A nanobody against Vibrio regulator of ribonuclease activity A

The target was regulator of ribonuclease activity A from Vibrio, or possibly one domain of it: MNEHYEQKLKQALRQKSVMPYLTIILGPTKEQCPVHTKNKGLVLPVDDRYWTEFPMRETSACRCSIRQVSKYEYQKLKAEGVLEVPVD

The binder, a nanobody, started from this sequence: EVQLVESGGGLVQPGGSLTLSCAASGSIRHLLIMAWYRQAPGKKRELVAGIISDVITKYMDSVKGRFTISRDNAKNSVYLQMNSLRAEDTAVYYCAASHIMGTRGTLDYWGQGTLVTVSS

Here is the predicted structure of the unmutated complex.
């Protein structure tokens, strides 16, 4: 696991009680990161297995990162429909 | 390549309960999205319940509090517990899944469907 990503994930886990969710920040790449670009808009709990199974920056082509999301921001995002299973 | 097979459909009286099961041909651990859809005759297919990873759930408004989606990665299975069933819940129920969230659209894998009939 990339050291920068690992440190961000560890920090997020320490702050889980205040900022319980993570979302993907896509990097400014000339080539799309195929793993994380398709999951744009994903918000999951900090301790969800996704963050260790699909780690950021595993290759030089991946400049993605994570951002912490509060419970209040999560509810706003959910209400706006950005984190949806396809309706139809 | 994932194959999904639904079971547990049948005839039930109003107010009754059913558990739908969806068995996968391989490991579901890496399936990010799993969901149940339904289609009644003459109506569009609609999302009933979905689960993202292991924890984030979504339900259509009319089933909230009555239906529960769950997944068991060890059994490669997804379930829909349906309680307090109503005639309007009569439909063919489909299990669906995808490895990635993707953009707006349909899921990658679909089962054949299982019929649920709620009738007196």

The site on the target was built largely of loops. One stretch ran from K38 and N39 through L42, L44 and P45 to D48, next to helical R49, Y50 and E53, with F54 just beyond. Another ran from L83 to D88, and Y74 contributed from a helix.

At the start, the binder's CDR1 met target E53, its CDR2 lay against target L44, P45, D48, Y74 and V85, and its CDR3 reached target K38, N39, L42, L83 and P86. Numbering is sequential along each chain and follows no antibody scheme. Nothing was measured experimentally: all structures and outcomes were computational predictions.

1. Editing the starting binder by R29Q+K58Y was predicted to make it bind less strongly. Binder R29 in CDR1 had only grazed target E53, and binder K58 in CDR2 had grazed target E84 and V85. The mutant could not be placed reliably on the target. Both replacements removed a positive charge near an acidic residue, which may have cost some attraction.

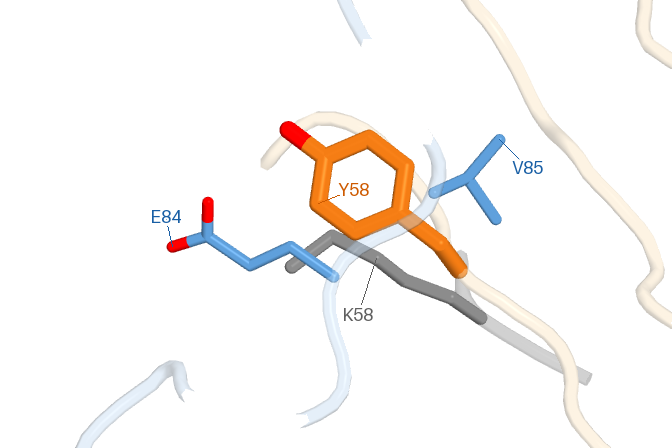
K58Y beside target E84 and V85, with the old side chain in gray, the new one in orange and target residues in blue. Each close-up shows one of several predicted models, with close polar atoms joined by dashes; the text goes by what most predictions agree on, which may be fewer bonds.

2. The predicted effect of R29K+I56L was that binding got neither stronger nor weaker. Lysine kept the charge at binder position 29 and its faint contact with target E53. In CDR2, binder I56 had rested on target Y74, whereas leucine leaned on target L83 and V85, perhaps an even trade of hydrophobic surfaces. The starting design remained the running best.

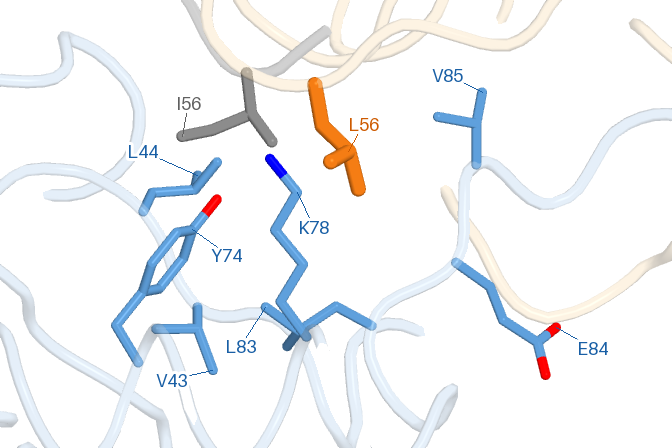
I56L among target Y74, L83, E84 and V85.

3. With G50V, recognition of the target was expected to deteriorate. Binder G50 in CDR2 had been just within reach of target V85, and the mutant had no dependable binding geometry. A branched side chain may have crowded a spot suited to glycine, though no new contacts were available to confirm that.

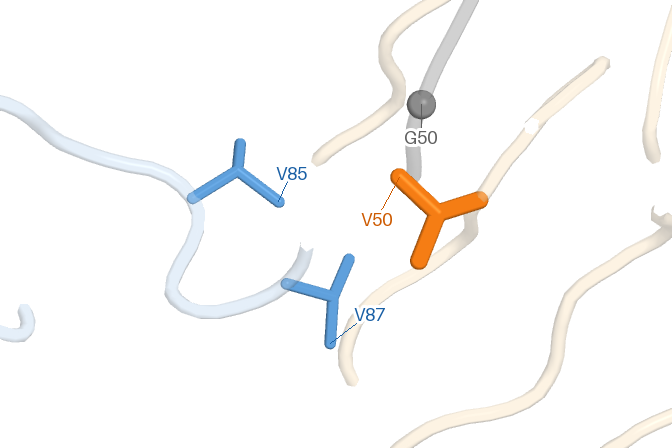
G50V with target V85 and V87.

4. Computed against the running best, D54V+V55L came out negative for binding. In CDR2, binder D54 had skirted target D48, and binder V55 had sat against target P45. Removing an acid near another acid might have seemed helpful, yet the mutant found no convincing position, and the contacts did not reveal which replacement was responsible.

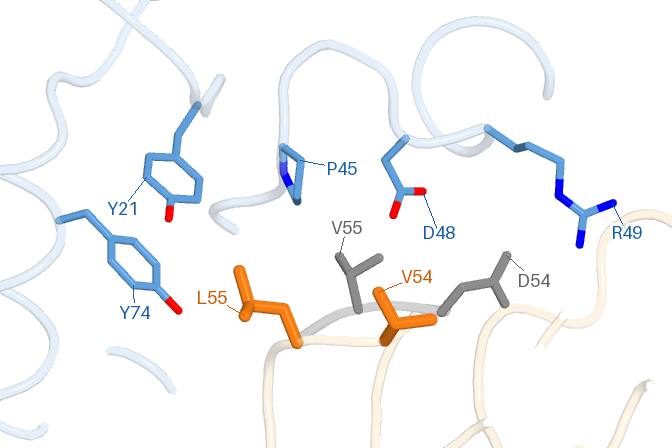
D54V+V55L near target P45, D48 and R49.

5. In simulations of the complex, the I51N+S53Y mutant was predicted to bind less favorably than the running best. In CDR2, binder I51 had hardly met target V85, but binder S53 had nestled against target L44 and hydrogen-bonded to target D48. The mutant's placement was uncertain. Tyrosine may have been too large for serine's role, or asparagine may have unsettled the binder's own packing.

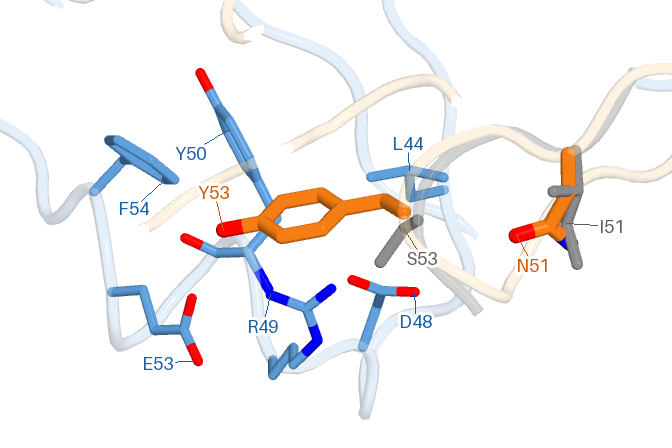
I51N+S53Y laid onto the earlier design's pose, with target L44, D48, R49 and Y50.

6. Once edited by L32Q+T103E+G105Y, the binder was predicted to hold the target less strongly. The old contacts had all been light: binder L32 in CDR1 with target N39 and Y50, and binder T103 and G105 in CDR3 with target K38 and P86, respectively. No trustworthy complex emerged, so the cause stayed unresolved.

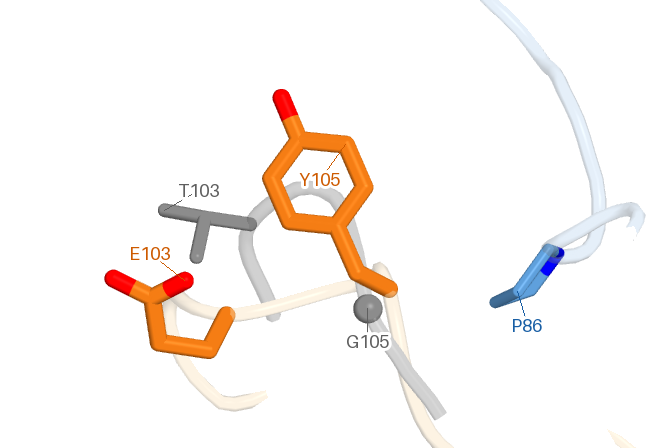
T103E+G105Y laid onto the earlier design's pose, with target P86.

7. The likely effect of S53Q, as modelled, was weaker binding. This time binder S53 changed alone, and the mutant could not be positioned with confidence. Glutamine can form hydrogen bonds too, so polarity alone apparently did not suffice. The approach to target D48 probably suited the short reach of serine's hydroxyl.

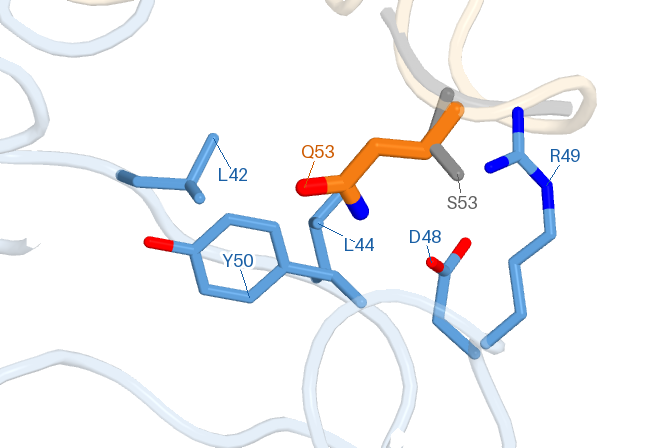
S53Q laid onto the earlier design's pose, with target L42, L44 and D48.

8. With S53D+I100R in place, recognition was predicted to deteriorate. Aspartate put a negative charge where binder S53 had bonded to target D48, and arginine put a positive one where binder I100, in CDR3, had lain against target K38. Either could have caused repulsion, but the mutant gave no reliable structure in which to check. The starting design was still the running best.

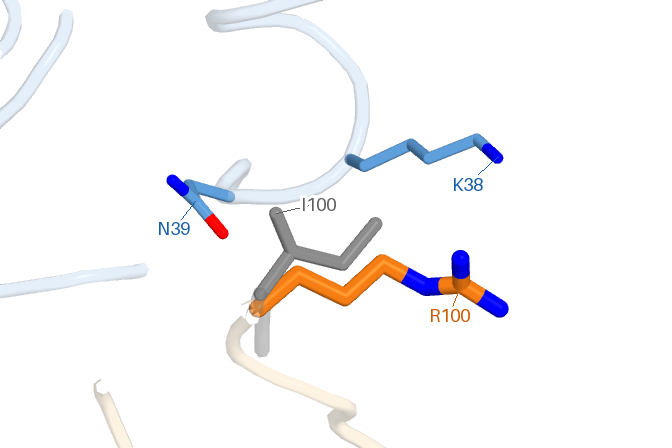
I100R laid onto the earlier design's pose, with target K38 and N39.

9. The computed comparison of H30Y with the running best was positive for binding. Binder H30 in CDR1 had leaned only on target E53. Tyrosine hydrogen-bonded to target D48 and settled against target R49, Y50, E53 and F54, while binder L32 gained packing with target Y50, and binder I100 with target F54. The larger ring and its polar tip seemed to engage this patch more fully, and H30Y was carried forward.

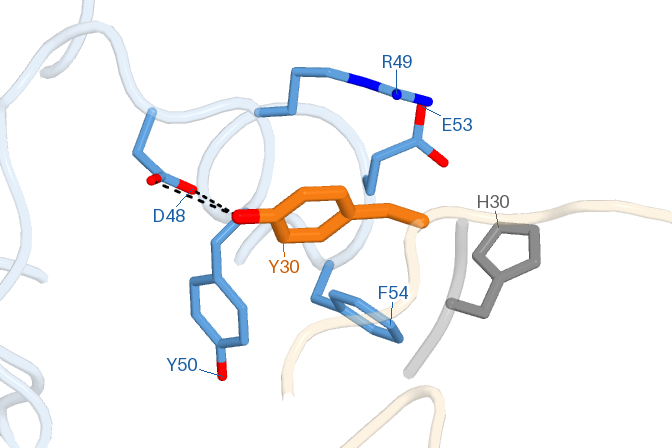
H30Y with target D48, R49, Y50, E53 and F54.

10. In the simulated complex, M101K was predicted to bind less favorably than the running best. Binder M101 in CDR3 had touched target N39, L42 and P86, with its backbone hydrogen-bonded to N39. Lysine kept most of this and added a bond to the backbone of target K40, but let go of target L42. Binder L47 also lost its packing with target D88, and binder K58 its bond to the backbone of target V87. A new polar bond was apparently poor compensation.

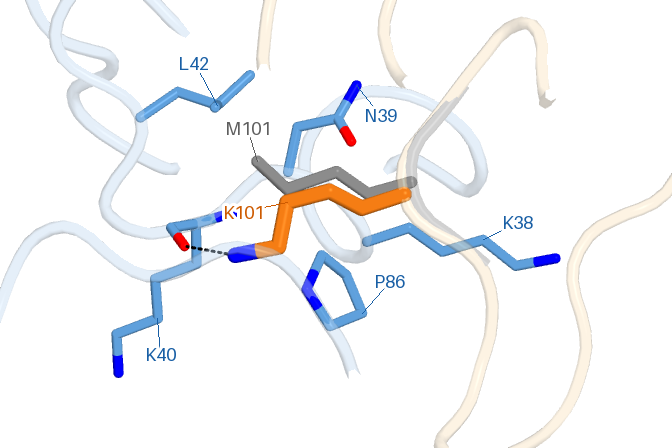
M101K with target N39, K40, L42 and P86.

11. Editing the binder by H99Q+I100N+M101I was predicted to make it bind more strongly. Binder position 99 exchanged a faint contact with target F54 for one with target N39. Binder I100 had rested on target F54, whereas N100 lay against target K38 and N39 and hydrogen-bonded to the latter. Binder I101 gave up target P86 but kept the backbone bond to target N39 and the packing with N39 and L42. The backbones of binder G102 and target K38 also became bonded. CDR3 seemed to fit this polar loop better, though no single replacement could be credited, and all three joined the running best.

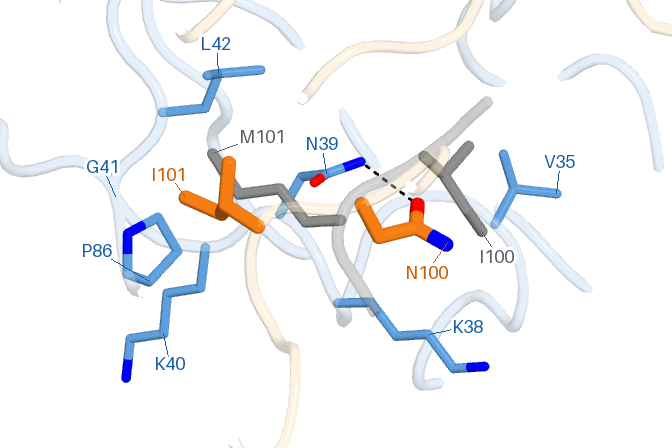
I100N+M101I with target K38, N39, L42 and P86.

12. The expected effect of I52V was to leave binding about the same. Binder I52 in CDR2 had pressed against target V85, and valine did likewise, suggesting that the extra carbon added little to this hydrophobic contact. The running best kept isoleucine.

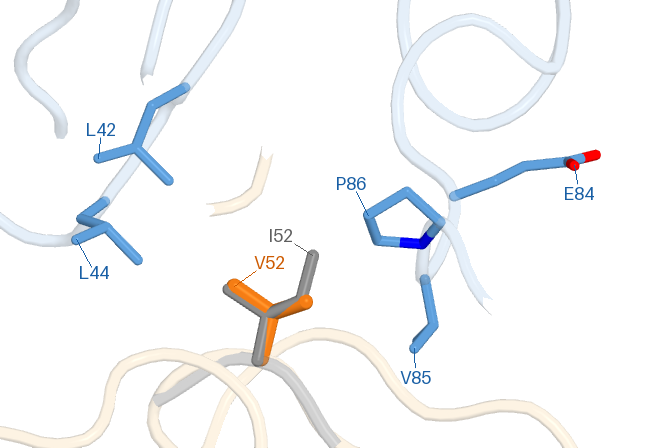
I52V with target L42, L44, V85 and P86.

13. When Y30H+I56N was made, predicted recognition improved. Restored binder H30 now held the hydrogen bond to target D48 and the packing with target R49 and Y50. It lacked tyrosine's packing with target E53 and F54, but made a backbone hydrogen bond to E53. Binder I56, by then lying on target L83 and E84, gave way to an asparagine that hydrogen-bonded to target Y74. Elsewhere, binder Q99 met target F54 and binder framework N76 bonded to target R49, although binder R71 came near that like charge. Both replacements were carried forward, their separate shares unknown. Histidine's contacts were richer than at the start, suggesting that they depended on the rest of the interface.

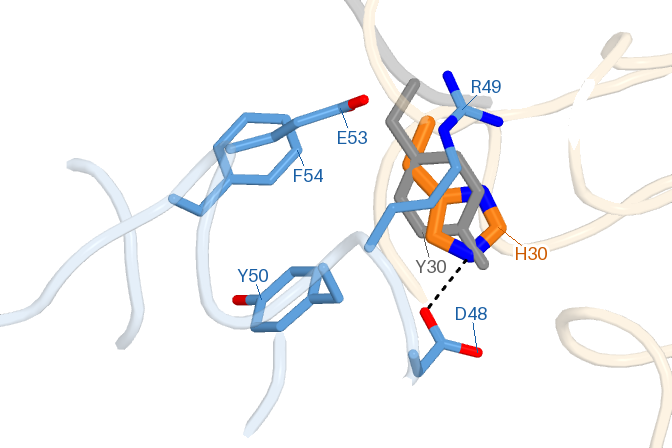
Y30H with target D48, R49, Y50, E53 and F54.

14. Computed against the running best, H30S+Q99H+I101M was strongly negative for binding. Binder S30 hydrogen-bonded to target R49 and E53 but no longer reached target D48 or Y50. Binder H99 lost glutamine's contact with target F54, and binder M101 exchanged target L42 for P86. Binder L32, L47 and I52 lost packing with target Y50, D88 and P86, respectively. New CDR2 contacts with target L83 and E84 apparently could not offset such widespread losses.

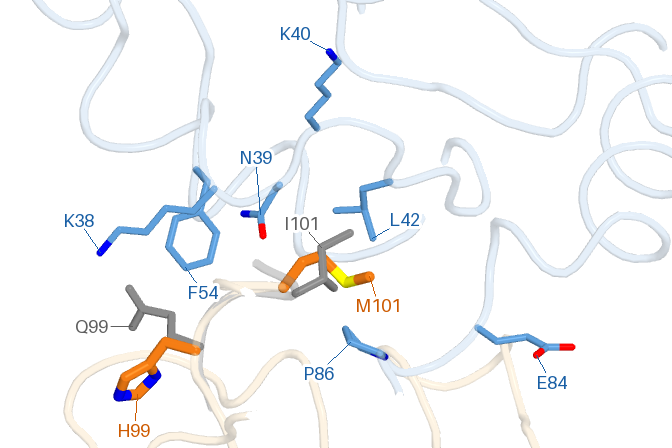
Q99H+I101M with target N39, L42, F54 and P86.

15. In simulations, the S53Y mutant was predicted to bind far less favorably than the running best. Binder Y53 spread over target L44, P45 and D48, but serine's hydrogen bond to D48 was gone, as was the packing of binder R29 with target F54. Binder D54 and R71 moved away from the like charges of target D48 and R49, without rescuing the result. As with glutamine, bulk seemed a poor substitute for a small, well-placed hydroxyl.

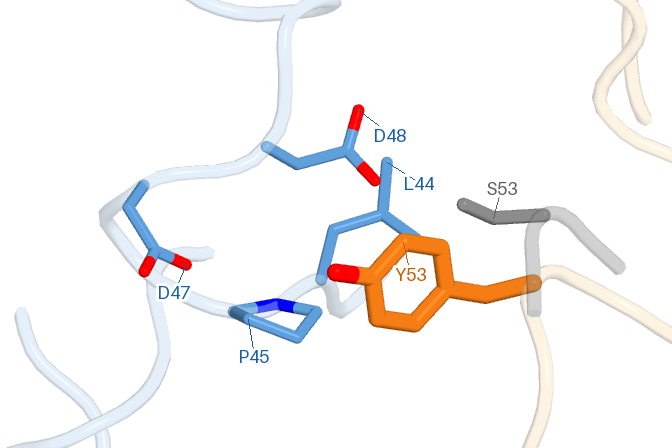
S53Y with target L44, P45, D47 and D48.

16. Edited by H30Q+I33V, the binder was predicted to bind about as strongly as before. Binder Q30 reproduced histidine's contacts and added a hydrogen bond to the backbone of target Y50. Also in CDR1, binder I33 had rested on target P86, whereas valine merely brushed target V85 and V87. Target R49 lost both its bond to binder N76 and its closeness to binder R71. Gains and losses may have cancelled, and the running best stood.

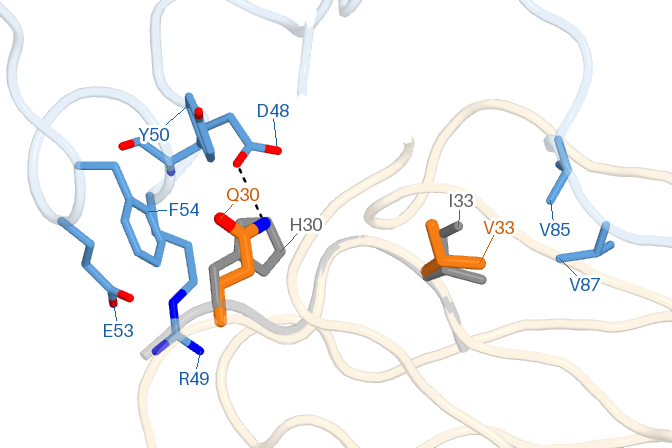
H30Q+I33V with target D48, R49, Y50, E53, V85 and V87.

17. The modelled effect of H30Y+I101R was that binding got weaker. Binder Y30 regained packing with target E53 and F54 but lacked the backbone bond to E53. Binder R101 kept target N39 and L42, reached target P86, and bonded to the backbones of target K40, G41 and V82. Meanwhile, binder R29 traded target F54 for a backbone bond to target R49, and binder I52 lost target P86. The contacts did not clearly explain the result, although stripping water from a charge at position 101 may have been costly, as it may have been for lysine. Neither replacement was kept.

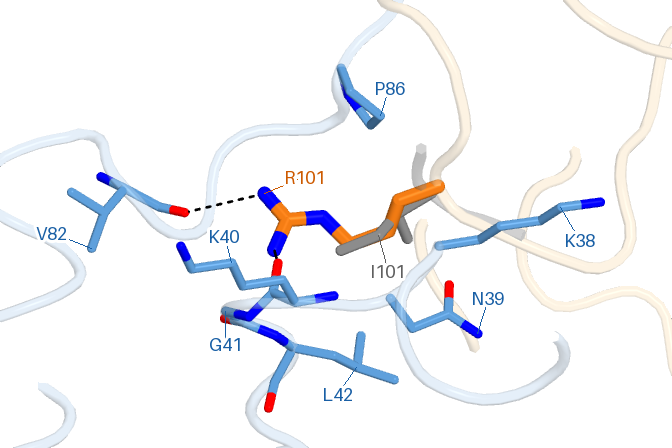
I101R with target N39, K40, G41, L42, V82 and P86.

The best design overall was mutant 13, which differed from the start by I56N+H99Q+I100N+M101I. It was predicted to bind far better than the starting design, through a confidently modelled interface, and had this sequence: EVQLVESGGGLVQPGGSLTLSCAASGSIRHLLIMAWYRQAPGKKRELVAGIISDVNTKYMDSVKGRFTISRDNAKNSVYLQMNSLRAEDTAVYYCAASQNIGTRGTLDYWGQGTLVTVSS

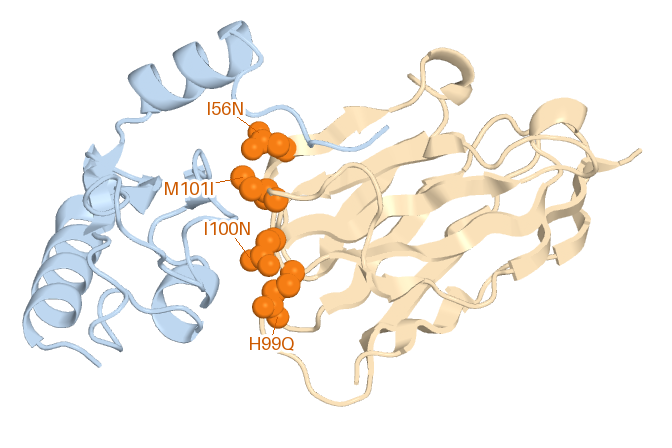
The whole final complex, with the target in pale blue, the binder in pale orange and the side chains of I56N+H99Q+I100N+M101I as orange spheres.

So what did this target want from a binder? Around target D48, the predictions favored serine at binder position 53, together with a side chain at position 30 long enough to hydrogen-bond to D48 while lying against target R49 and Y50. Histidine, tyrosine and glutamine could all make those contacts, and the best design used histidine.

Along target K38 to L42, they favored the CDR3 combination of neutral amides at positions 99 and 100 with a hydrophobic isoleucine at 101, supported by backbone hydrogen bonds. In the best design, binder N56 offered a polar partner to target Y74. Hydrophobic binder I33, L47, I52 and L107 covered target V85 to D88, with valine also tolerated at 52, and binder K58 formed a salt bridge with target E84.

The predictions argued most directly against larger side chains at binder position 53, valine in place of G50, and lysine at 101. With less certainty, since these came in combinations, they also disfavored serine at 30, aspartate at 53, arginine at 100 or 101, and removing the positive charges at 29 and 58 together. Extra contacts from a bulky or charged side chain did not by themselves bring better predicted binding.